The target is a bacterial thioesterase, an enzyme that hydrolyses thioester bonds. The site spans several strands, a short loop between two of them, and a helix at the end of the chain.

Target sequence: MDLAATLTFTVTDDDTAVAVGSGSLPVLGTPRLLAWCEAATCAAIDPTLADGSTSVGTRIQFEHLAASPVGAEVEVTATASYADGRLVRFVVAARHGHGGKVVASGEVTRVVVDAERFLGRL

The starting binder is an antibody Fv: VH: QVQLQQSGPRLVRPSQTLSLTCAISGDSITSFFYSWSWIRQSPSRGLEWLGRTYYFLFWYNEYAVSVKSRITVNPDTSRNQFTLQLNSVTPEDTALYYCARLTHDDSTDYKDYWGQGTLVTVSS VL: QSALTQPASVSGSPGQSITISCTGTSSEIVSINFVTWYQQHPDKAPKVLLYYANKRPSGVSSRFSGSKSGNTASLTISGLQAEDQADYHCSSPTTSYTRVFGGGTKLTVL

This is the structural model for those sequences.
């Protein structure tokens, strides 16, 4: 089965650029939208992981192509586009509703790690 | 240019440990984009991926199930090389052994480099 | 034996197209989408032709193309040339973070 997930979010006042500190406008902040895309990558990979394992994001390429006002519904998809060992790359996209206007596109790379070992190396 | 140079014995007796070394020039063994692998080839079994090491915050090792109980792949960052140790060899371990830098992260140019190969015979 | 199955041999005449299959039905295969294809001439190390089933590294001729259907990846060589006579191997990541190779296919150019 392909590694994939779709999540849907509604933009709140806490998700805006002004609220997250990434700009001054009351529209969905780019860092928050990227976090939603990463959440989709986690939703895609997490069911395949052994107990005690997680993944960390490492490389990101991302374009934020449309503004989303408070109250907008944003559908985010992640689909694996490459894997080797513990490394998995995802194509991510965001749209206003299913099949709607493109809001974002990009790639997110995740690496599977053991959570306790990773934290112990900090 | 990237080069991988293998060294090690070509004749090993049964029950001993096969040890091979792969020296890397033109790249660092700690590159995020690559893994450092051992692959062997024989007429009866074809190509067999044996194992690898690579660095991401830690050194990771992954080993093929068929040899997992006998294999160790170790990096040596000070010499920019990596080794294969295969314990308790039998004549079935006779093969042409390659080291390789295989692409691990395809966000770079997808280009693999292989050592020259070492034909190892396991025989009394 | 292998989690990836290839035909032992295929043949074709110069100028024709030929196709080599790689089938992964074992649960150990992550996805046939992640297949890498290698070409190997006698006495040489393997060389990557395609990765992720159909992507070509820089420097690989567009005569080599890949496709997939169900649990089978296919390598197609168009405009077959004498130099294409070689062994062809597929490889895939596994669910245990390792890799496997198929049994290999000998291509004969007639």
């Amino acid at each position: 089965m392909d590694l994939a997930a779709t999540l849907t979010f509604t933009v709140t006042d806490d998700d805006t650029a002004v609220a997250v500190g990434s700009g001054s406008l009351p529209v969905l902040g780019t860092p928050r939208l990227l976090a939603w895309c990463e959440a989709a990558t986690c939703a895609a990979i997490d069911p395949t992981l052994a107990d005690g394992s997680t993944s960390v994001g490492t490389r990101i390429q991302f374009e934020h192509l449309a503004a989303s006002p408070v109250g907008a519904e944003v559908e985010v998809t992640a689909t694996a586009s490459y894997a080797d060992g513990r490394l998995v790359r995802f194509v991510v996209a965001a749209r206003h509703g299913h099949g709607g206007k493109v809001v974002a596109s990009g790639e997110v790379t995740r690496v599977v790690v053991d959570a306790e070992r990773f934290l112990g190396r900090l | 240019q990237v080069q991988l140079q293998q060294s090690g014995p070509r004749l090993v007796r049964p029950s001993q440990t096969l040890s091979l070394t792969c020296a890397i020039s033109g790249d660092s063994i700690t590159s995020f984009f690559y893994s450092w692998s051992w692959i062997r080839q024989s007429p009866s079994r074809g190509l067999e991926w044996l194992g690898r090491t690579y660095y991401f915050l830690f050194w990771y090792n992954e080993y093929a199930v068929s040899v997992k109980s006998r294999i160790t792949v170790n990096p040596d960052t000070s010499r920019n090389q990596f080794t294969l140790q295969l314990n308790s060899v039998t004549p079935e371990d006779t093969a042409l052994y390659y080291c390789a830098r295989l692409t691990h992260d395809d966000s770079t140019d997808y280009k693999d480099y292989w050592g020259q190969g070492t034909l190892v015979t396991v025989s009394s | 034996q292998s989690a990836l199955t290839q035909p032992a041999s295929v043949s074709g005449s110069p100028g024709q197209s030929i196709t080599i299959s790689c089938t992964g039905t074992s649960s150990e295969i992550v996805s046939i989408n992640f297949v890498t294809w290698y070409q190997q001439h006698p006495d040489k190390a393997p060389k990557v032709l395609l990765y992720y089933a159909n992507k070509r590294p820089s420097g690989v001729s567009s005569r080599f193309s890949g496709s997939k259907s169900g649990n089978t990846a296919s390598l197609t060589i168009s405009g077959l040339q004498a130099e294409d006579q070689a062994d062809y191997h597929c490889s895939s990541p596994t669910t245990s973070y390792t890799r496997v190779f198929g049994g290999g296919t000998k291509l004969t150019v007639l």

Binder residues are marked HC (heavy chain) or LC (light chain), and unmarked residues belong to the target. Numbering is sequential along each chain. All structures and binding changes here are computed, and none is measured. Each variant is compared with its parent, the best design so far.

Can you tell what HC Tyr60→Phe does to affinity? It leaves predicted affinity about unchanged, so the parent stays. Without its hydroxyl, this CDR-H2 ring still lies against target Arg86 and also reaches Val113, which suggests the hydroxyl adds little here.

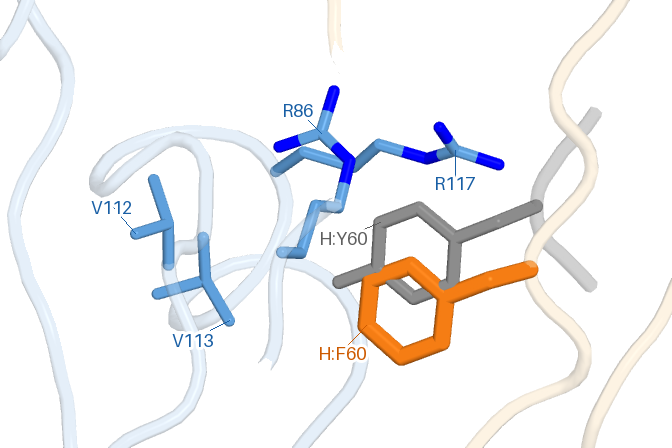
HC Tyr60→Phe near target Arg86 and Val113, with the old side chain gray, the new one orange and target residues blue. In every panel, a dashed line is a polar contact in that particular model; the text follows the consensus of the predictions, so the two can differ.

Will HC Phe33→Leu with HC Thr103→Asn let the binder engage more strongly? No, about as strongly in the prediction, and neither edit is kept. In CDR-H1, the leucine trades the ring's contact with Arg59 for one with Leu87. In CDR-H3, the asparagine hydrogen-bonds to Tyr82 and Asp84, which threonine only grazes, but HC His104 loses its backbone bond to Tyr82. The gains and losses may cancel.

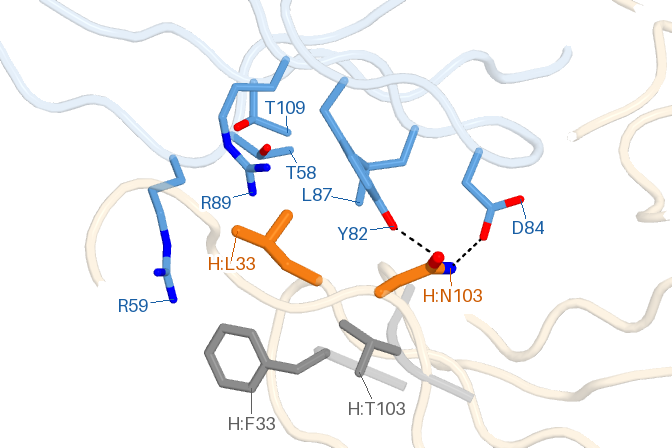
HC Phe33→Leu and HC Thr103→Asn with target Arg59, Tyr82, Asp84 and Leu87.

What does HC Thr103→Asn do by itself? It leaves computed affinity much as it is and is set aside. Its backbone gains a hydrogen bond to Tyr82 while that of HC His104 loses one, so the bond seems simply to move next door.

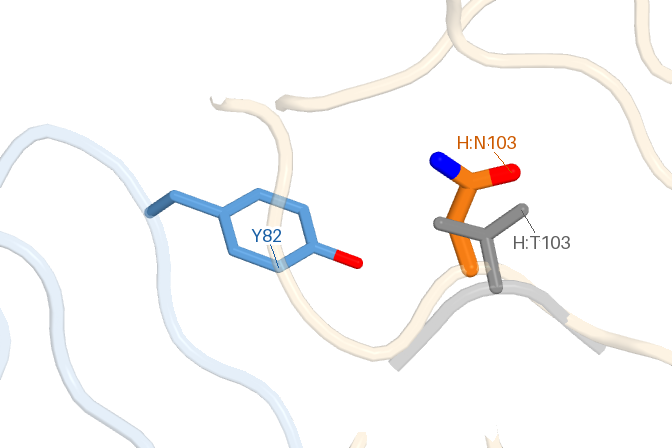
HC Thr103→Asn beside target Tyr82.

Can we make HC His104→Lys and LC Tyr97→Glu without losing binding? No, predicted binding drops sharply, and the parent stays. HC His104 contacts Tyr82, Asp84 and Leu87, while LC Tyr97, in CDR-L3, covers Gly85 and Arg86. The new charges look complementary to Asp84 and Arg86, but the variant cannot be placed reliably on the target, so contacts cannot explain the loss.

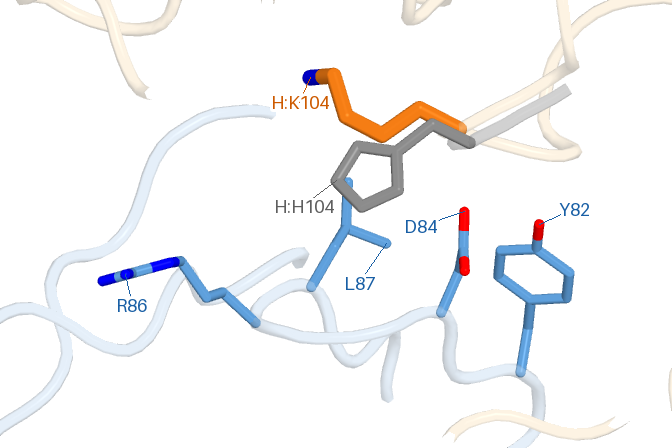
HC His104→Lys with target Tyr82, Asp84 and Leu87.

Is the binder weaker or stronger with HC Asp105→Ser? Neither, as modelled, so the edit is dropped. This CDR-H3 aspartate touches Leu87 and forms a salt bridge with Arg89, whereas serine rests against Tyr82. The bridge may be dispensable, or offset by new LC contacts with target Ser81 and Ala83.

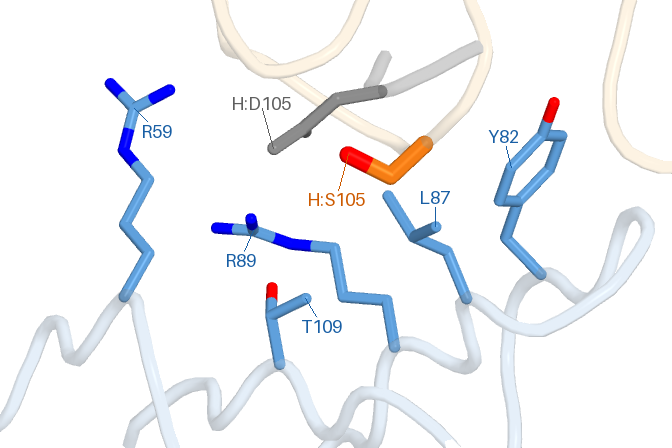
HC Asp105→Ser with target Tyr82, Leu87 and Arg89.

What happens to affinity with HC Tyr60→Asn and HC Asp105→Phe? It is predicted to stay level, and the parent remains. The asparagine exchanges packing on Arg86 for a hydrogen bond to Arg117. The phenylalanine gives up the salt bridge but spreads across Leu87, Arg89 and Thr109, perhaps replacing charge attraction with buried surface.

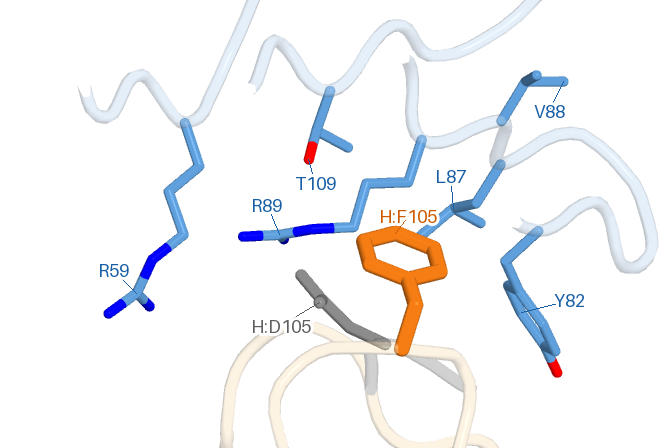
HC Asp105→Phe with target Leu87, Arg89 and Thr109.

Will HC His104→Asn tighten the binder's hold? No, the modelled hold is about the same, and the edit is not kept. Asparagine loses histidine's hydrogen bonds to Tyr82 and Asp84 and only brushes those residues and Leu87. Either the bonds are worth little, or gains elsewhere compensate, such as a salt bridge from HC Asp105 to Arg59.

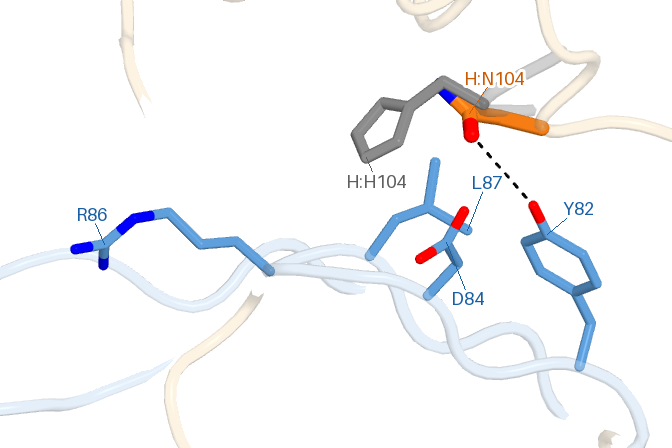
HC His104→Asn with target Tyr82, Asp84 and Leu87.

And what does HC His104→Met do to affinity? It raises predicted affinity, and this variant becomes the parent. Methionine keeps the packing against Asp84 and Leu87 without histidine's hydrogen bonds. Elsewhere, HC Tyr54 gains a bond to the Arg86 backbone and HC Asp105 one to Thr109. A flexible, nonpolar side chain plausibly suits the surface beside Leu87 better than histidine or asparagine does.

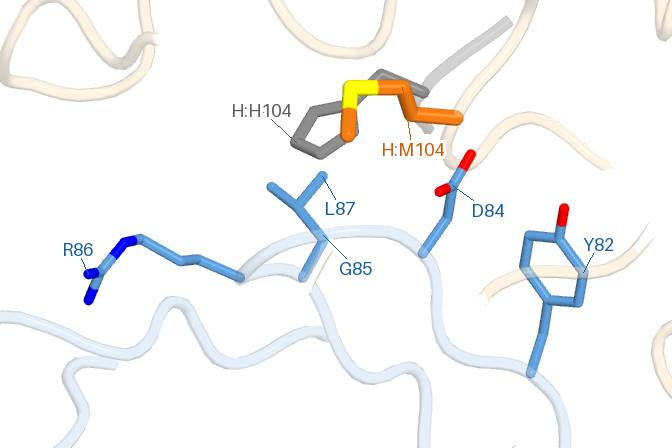
HC His104→Met with target Tyr82, Asp84 and Leu87.

Can we introduce LC Pro93→Leu without worrying about binding? No, binding is expected to fall steeply, so proline stays. This CDR-L3 residue sits against Ala83, and leucine touches Asp84 as well, while LC Arg99 loses its hydrogen bond to Tyr82. The contacts hardly explain so large a loss, though proline's rigidity may help shape the loop.

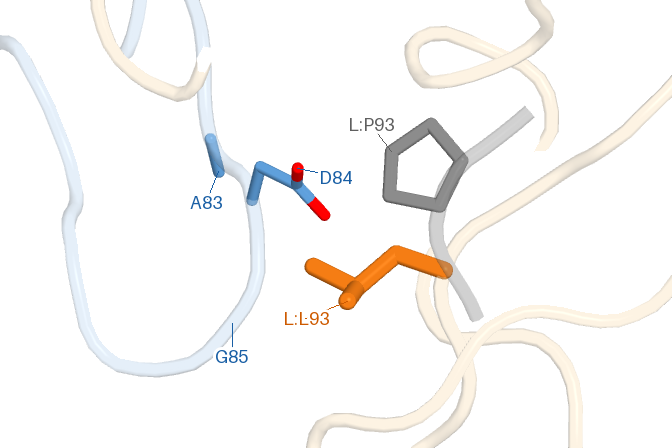
LC Pro93→Leu with target Ala83, Asp84 and Gly85.

Weaker or stronger: the binder with HC Leu57→Phe and HC Phe58→Tyr? Stronger, by prediction, and both CDR-H2 edits carry forward. Where leucine meets only Phe118, HC Phe57 also reaches Val56 and Thr58. HC Tyr58 retains the ring's contacts with Arg117, Phe118 and Arg121, adds Val113, and hydrogen-bonds to the Asp114 backbone. Both rings now span helix and strand, a likely benefit, although neither edit is tested alone.

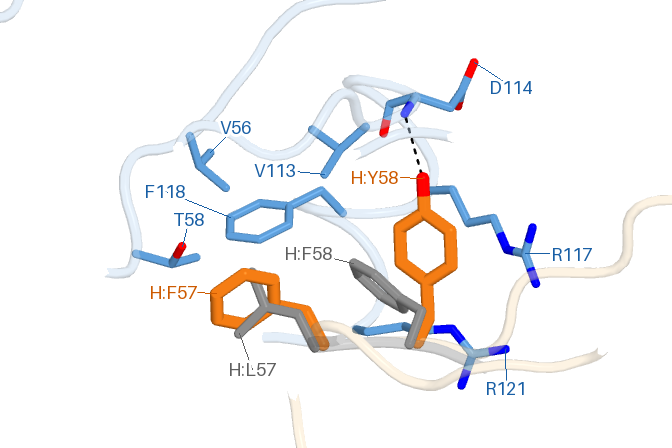
HC Leu57→Phe and HC Phe58→Tyr with target Val56, Thr58, Asp114, Arg117 and Phe118.

Can you tell what HC Arg52→Asn with LC Arg99→Lys does to affinity? The pair greatly lowers computed affinity and is discarded. In the parent, both arginines form salt bridges with Asp84. Lysine preserves the CDR-L3 bridge but loses a hydrogen bond to Tyr82, while the short, neutral asparagine in CDR-H2 makes no lasting contact. The missing bridge is a plausible cause.

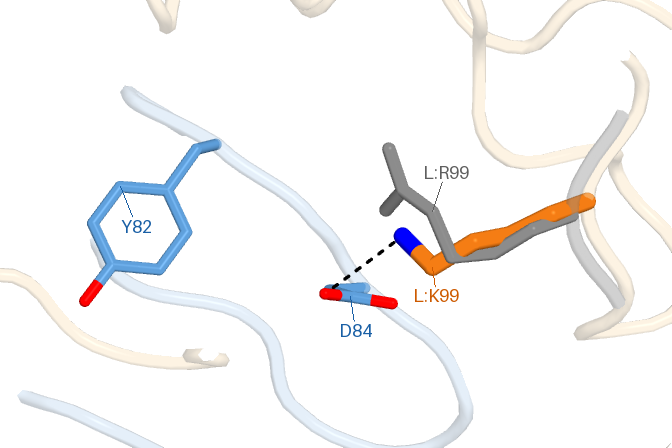
LC Arg99→Lys with target Tyr82 and Asp84.

Will HC Phe33→Gln with HC Tyr58→Ile engage the target more strongly? No, far less strongly in the model, so the parent stands. HC Phe33 lies across Thr58, Arg59 and Leu87, whereas glutamine scarcely reaches Arg59. Isoleucine keeps Arg117 and Arg121 but loses Val113, Phe118 and the Asp114 bond. Giving up two broad rings probably sacrifices too much packing.

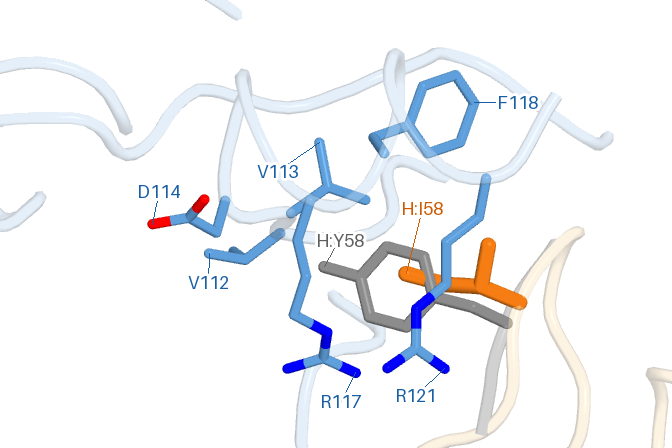
HC Tyr58→Ile with target Val113, Asp114, Arg117, Phe118 and Arg121.

What do HC Arg52→Leu and HC Tyr58→His do to affinity? They reduce predicted affinity severely, and neither is kept. Leucine cannot pair with Asp84 and finds no stable partner. Histidine maintains the helix contacts but loses Val113 and the Asp114 bond. Both replacements of HC Arg52 accompany large losses, though each has a second edit that may share the blame.

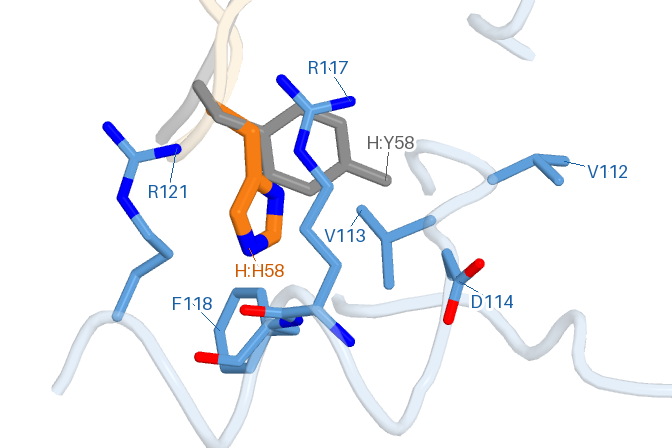
HC Tyr58→His with target Val113, Asp114, Arg117 and Phe118.

Can we make HC Asp106→Ser and LC Phe34→Met without losing binding? Yes, binding is predicted to improve, and this is the new parent. In CDR-H3, aspartate only skims Arg59 and Arg89, while the serine's backbone hydrogen-bonds to Arg89. In CDR-L1, methionine keeps Tyr82 and Ala83 and swaps Ser81 for Met1. The smaller serine may let its loop settle closer, but either edit could account for the gain.

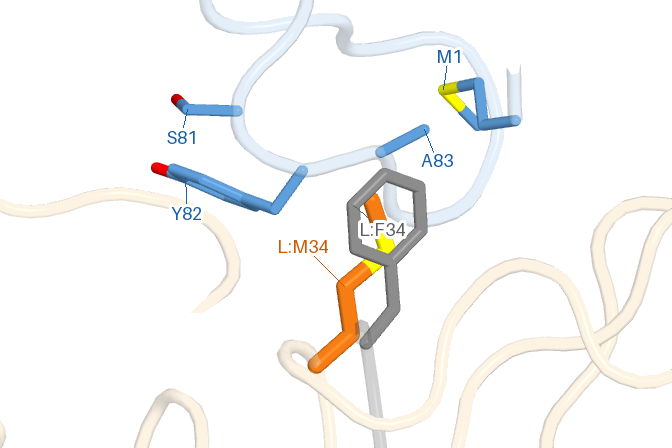
LC Phe34→Met with target Met1, Ser81, Tyr82 and Ala83.

Is binding weaker or stronger with HC Phe33→Glu and LC Tyr97→Asp? Much weaker, as computed, and the parent is retained. The glutamate forms a salt bridge with Arg59 and the aspartate one with Arg86, but ring packing against both arginines and Thr58 disappears. Exposed salt bridges compete with water and may not repay that loss.

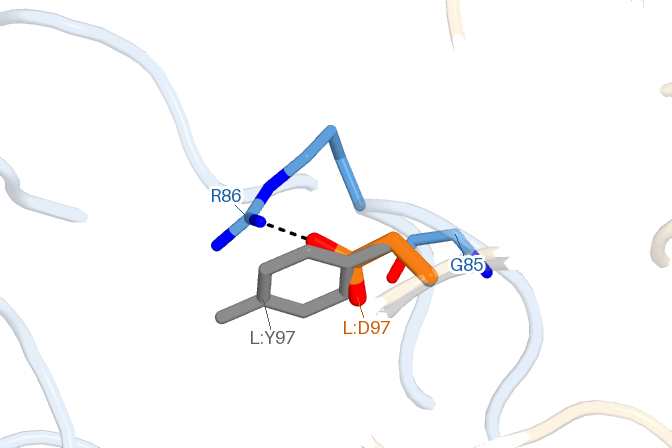
LC Tyr97→Asp with target Gly85 and Arg86.

What happens to affinity with HC Phe33→Ala and HC Met104→Arg? Modelled affinity falls a long way, so both edits are rejected. Alanine loses the ring's contacts with Thr58 and Arg59. Arginine still touches Leu87 and gains a backbone bond to Tyr82, but gives up packing on Asp84 without forming a salt bridge. Lost nonpolar surface and an unpaired charge could both contribute.

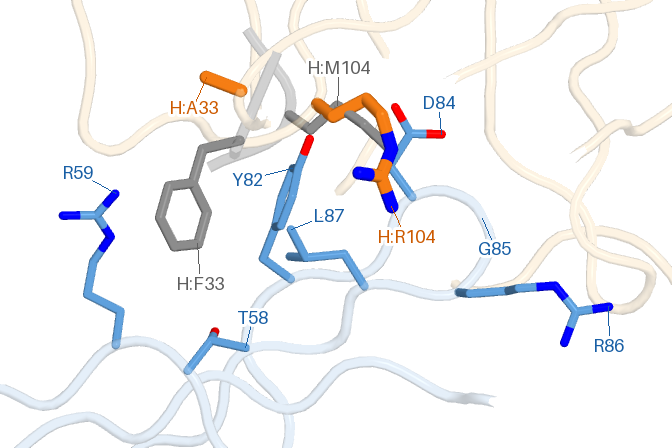
HC Phe33→Ala and HC Met104→Arg with target Thr58, Arg59, Asp84 and Leu87.

Will LC Met34→Lys with LC Arg99→Phe let the binder engage more strongly? Yes, more strongly in the prediction, and both edits are kept. Phenylalanine surrenders the arginine's salt bridge to Asp84 and hardly meets that residue. Lysine supplies a new bridge to it, staying against Tyr82 while releasing Met1 and Ala83. The positive charge in effect moves from CDR-L3 to CDR-L1, so the edits may depend on each other.

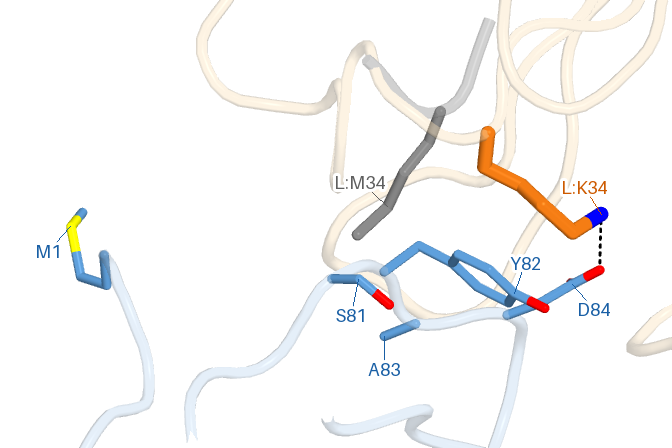
LC Met34→Lys with target Met1, Tyr82, Ala83 and Asp84.

This last variant is the best overall and is predicted to bind far better than the start. It carries HC Leu57→Phe, HC Phe58→Tyr, HC His104→Met, HC Asp106→Ser, LC Phe34→Lys and LC Arg99→Phe.

Final sequence: VH: QVQLQQSGPRLVRPSQTLSLTCAISGDSITSFFYSWSWIRQSPSRGLEWLGRTYYFFYWYNEYAVSVKSRITVNPDTSRNQFTLQLNSVTPEDTALYYCARLTMDSSTDYKDYWGQGTLVTVSS VL: QSALTQPASVSGSPGQSITISCTGTSSEIVSINKVTWYQQHPDKAPKVLLYYANKRPSGVSSRFSGSKSGNTASLTISGLQAEDQADYHCSSPTTSYTFVFGGGTKLTVL

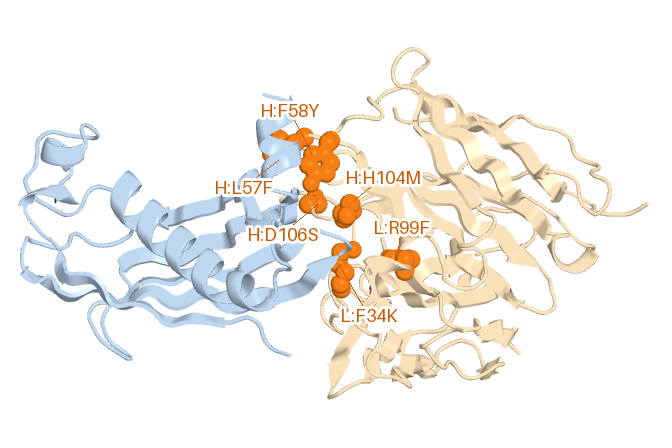
The whole final complex, with the target pale blue, the binder pale orange and side chains that differ from the start as orange spheres.

Against this target, the predictions favor broad aromatic packing: HC Phe33 over Thr58, Arg59 and Leu87, HC Phe57 and HC Tyr58 between the strands and helix, and LC Tyr97 on the Gly85–Arg86 loop. They also favor positive partners for Asp84, here HC Arg52 and LC Lys34, a nonpolar HC Met104 beside Leu87, and LC Pro93 against Ala83. Only those last two preferences rest on single edits, and the others are inferred from pairs. HC positions 60, 103 and 105 appear tolerant, at least in the starting design. The predictions argue against trading the key rings for small or polar side chains, even to gain a salt bridge, and against putting a positive charge at HC 104, removing the one at HC 52, or replacing LC Pro93 with leucine.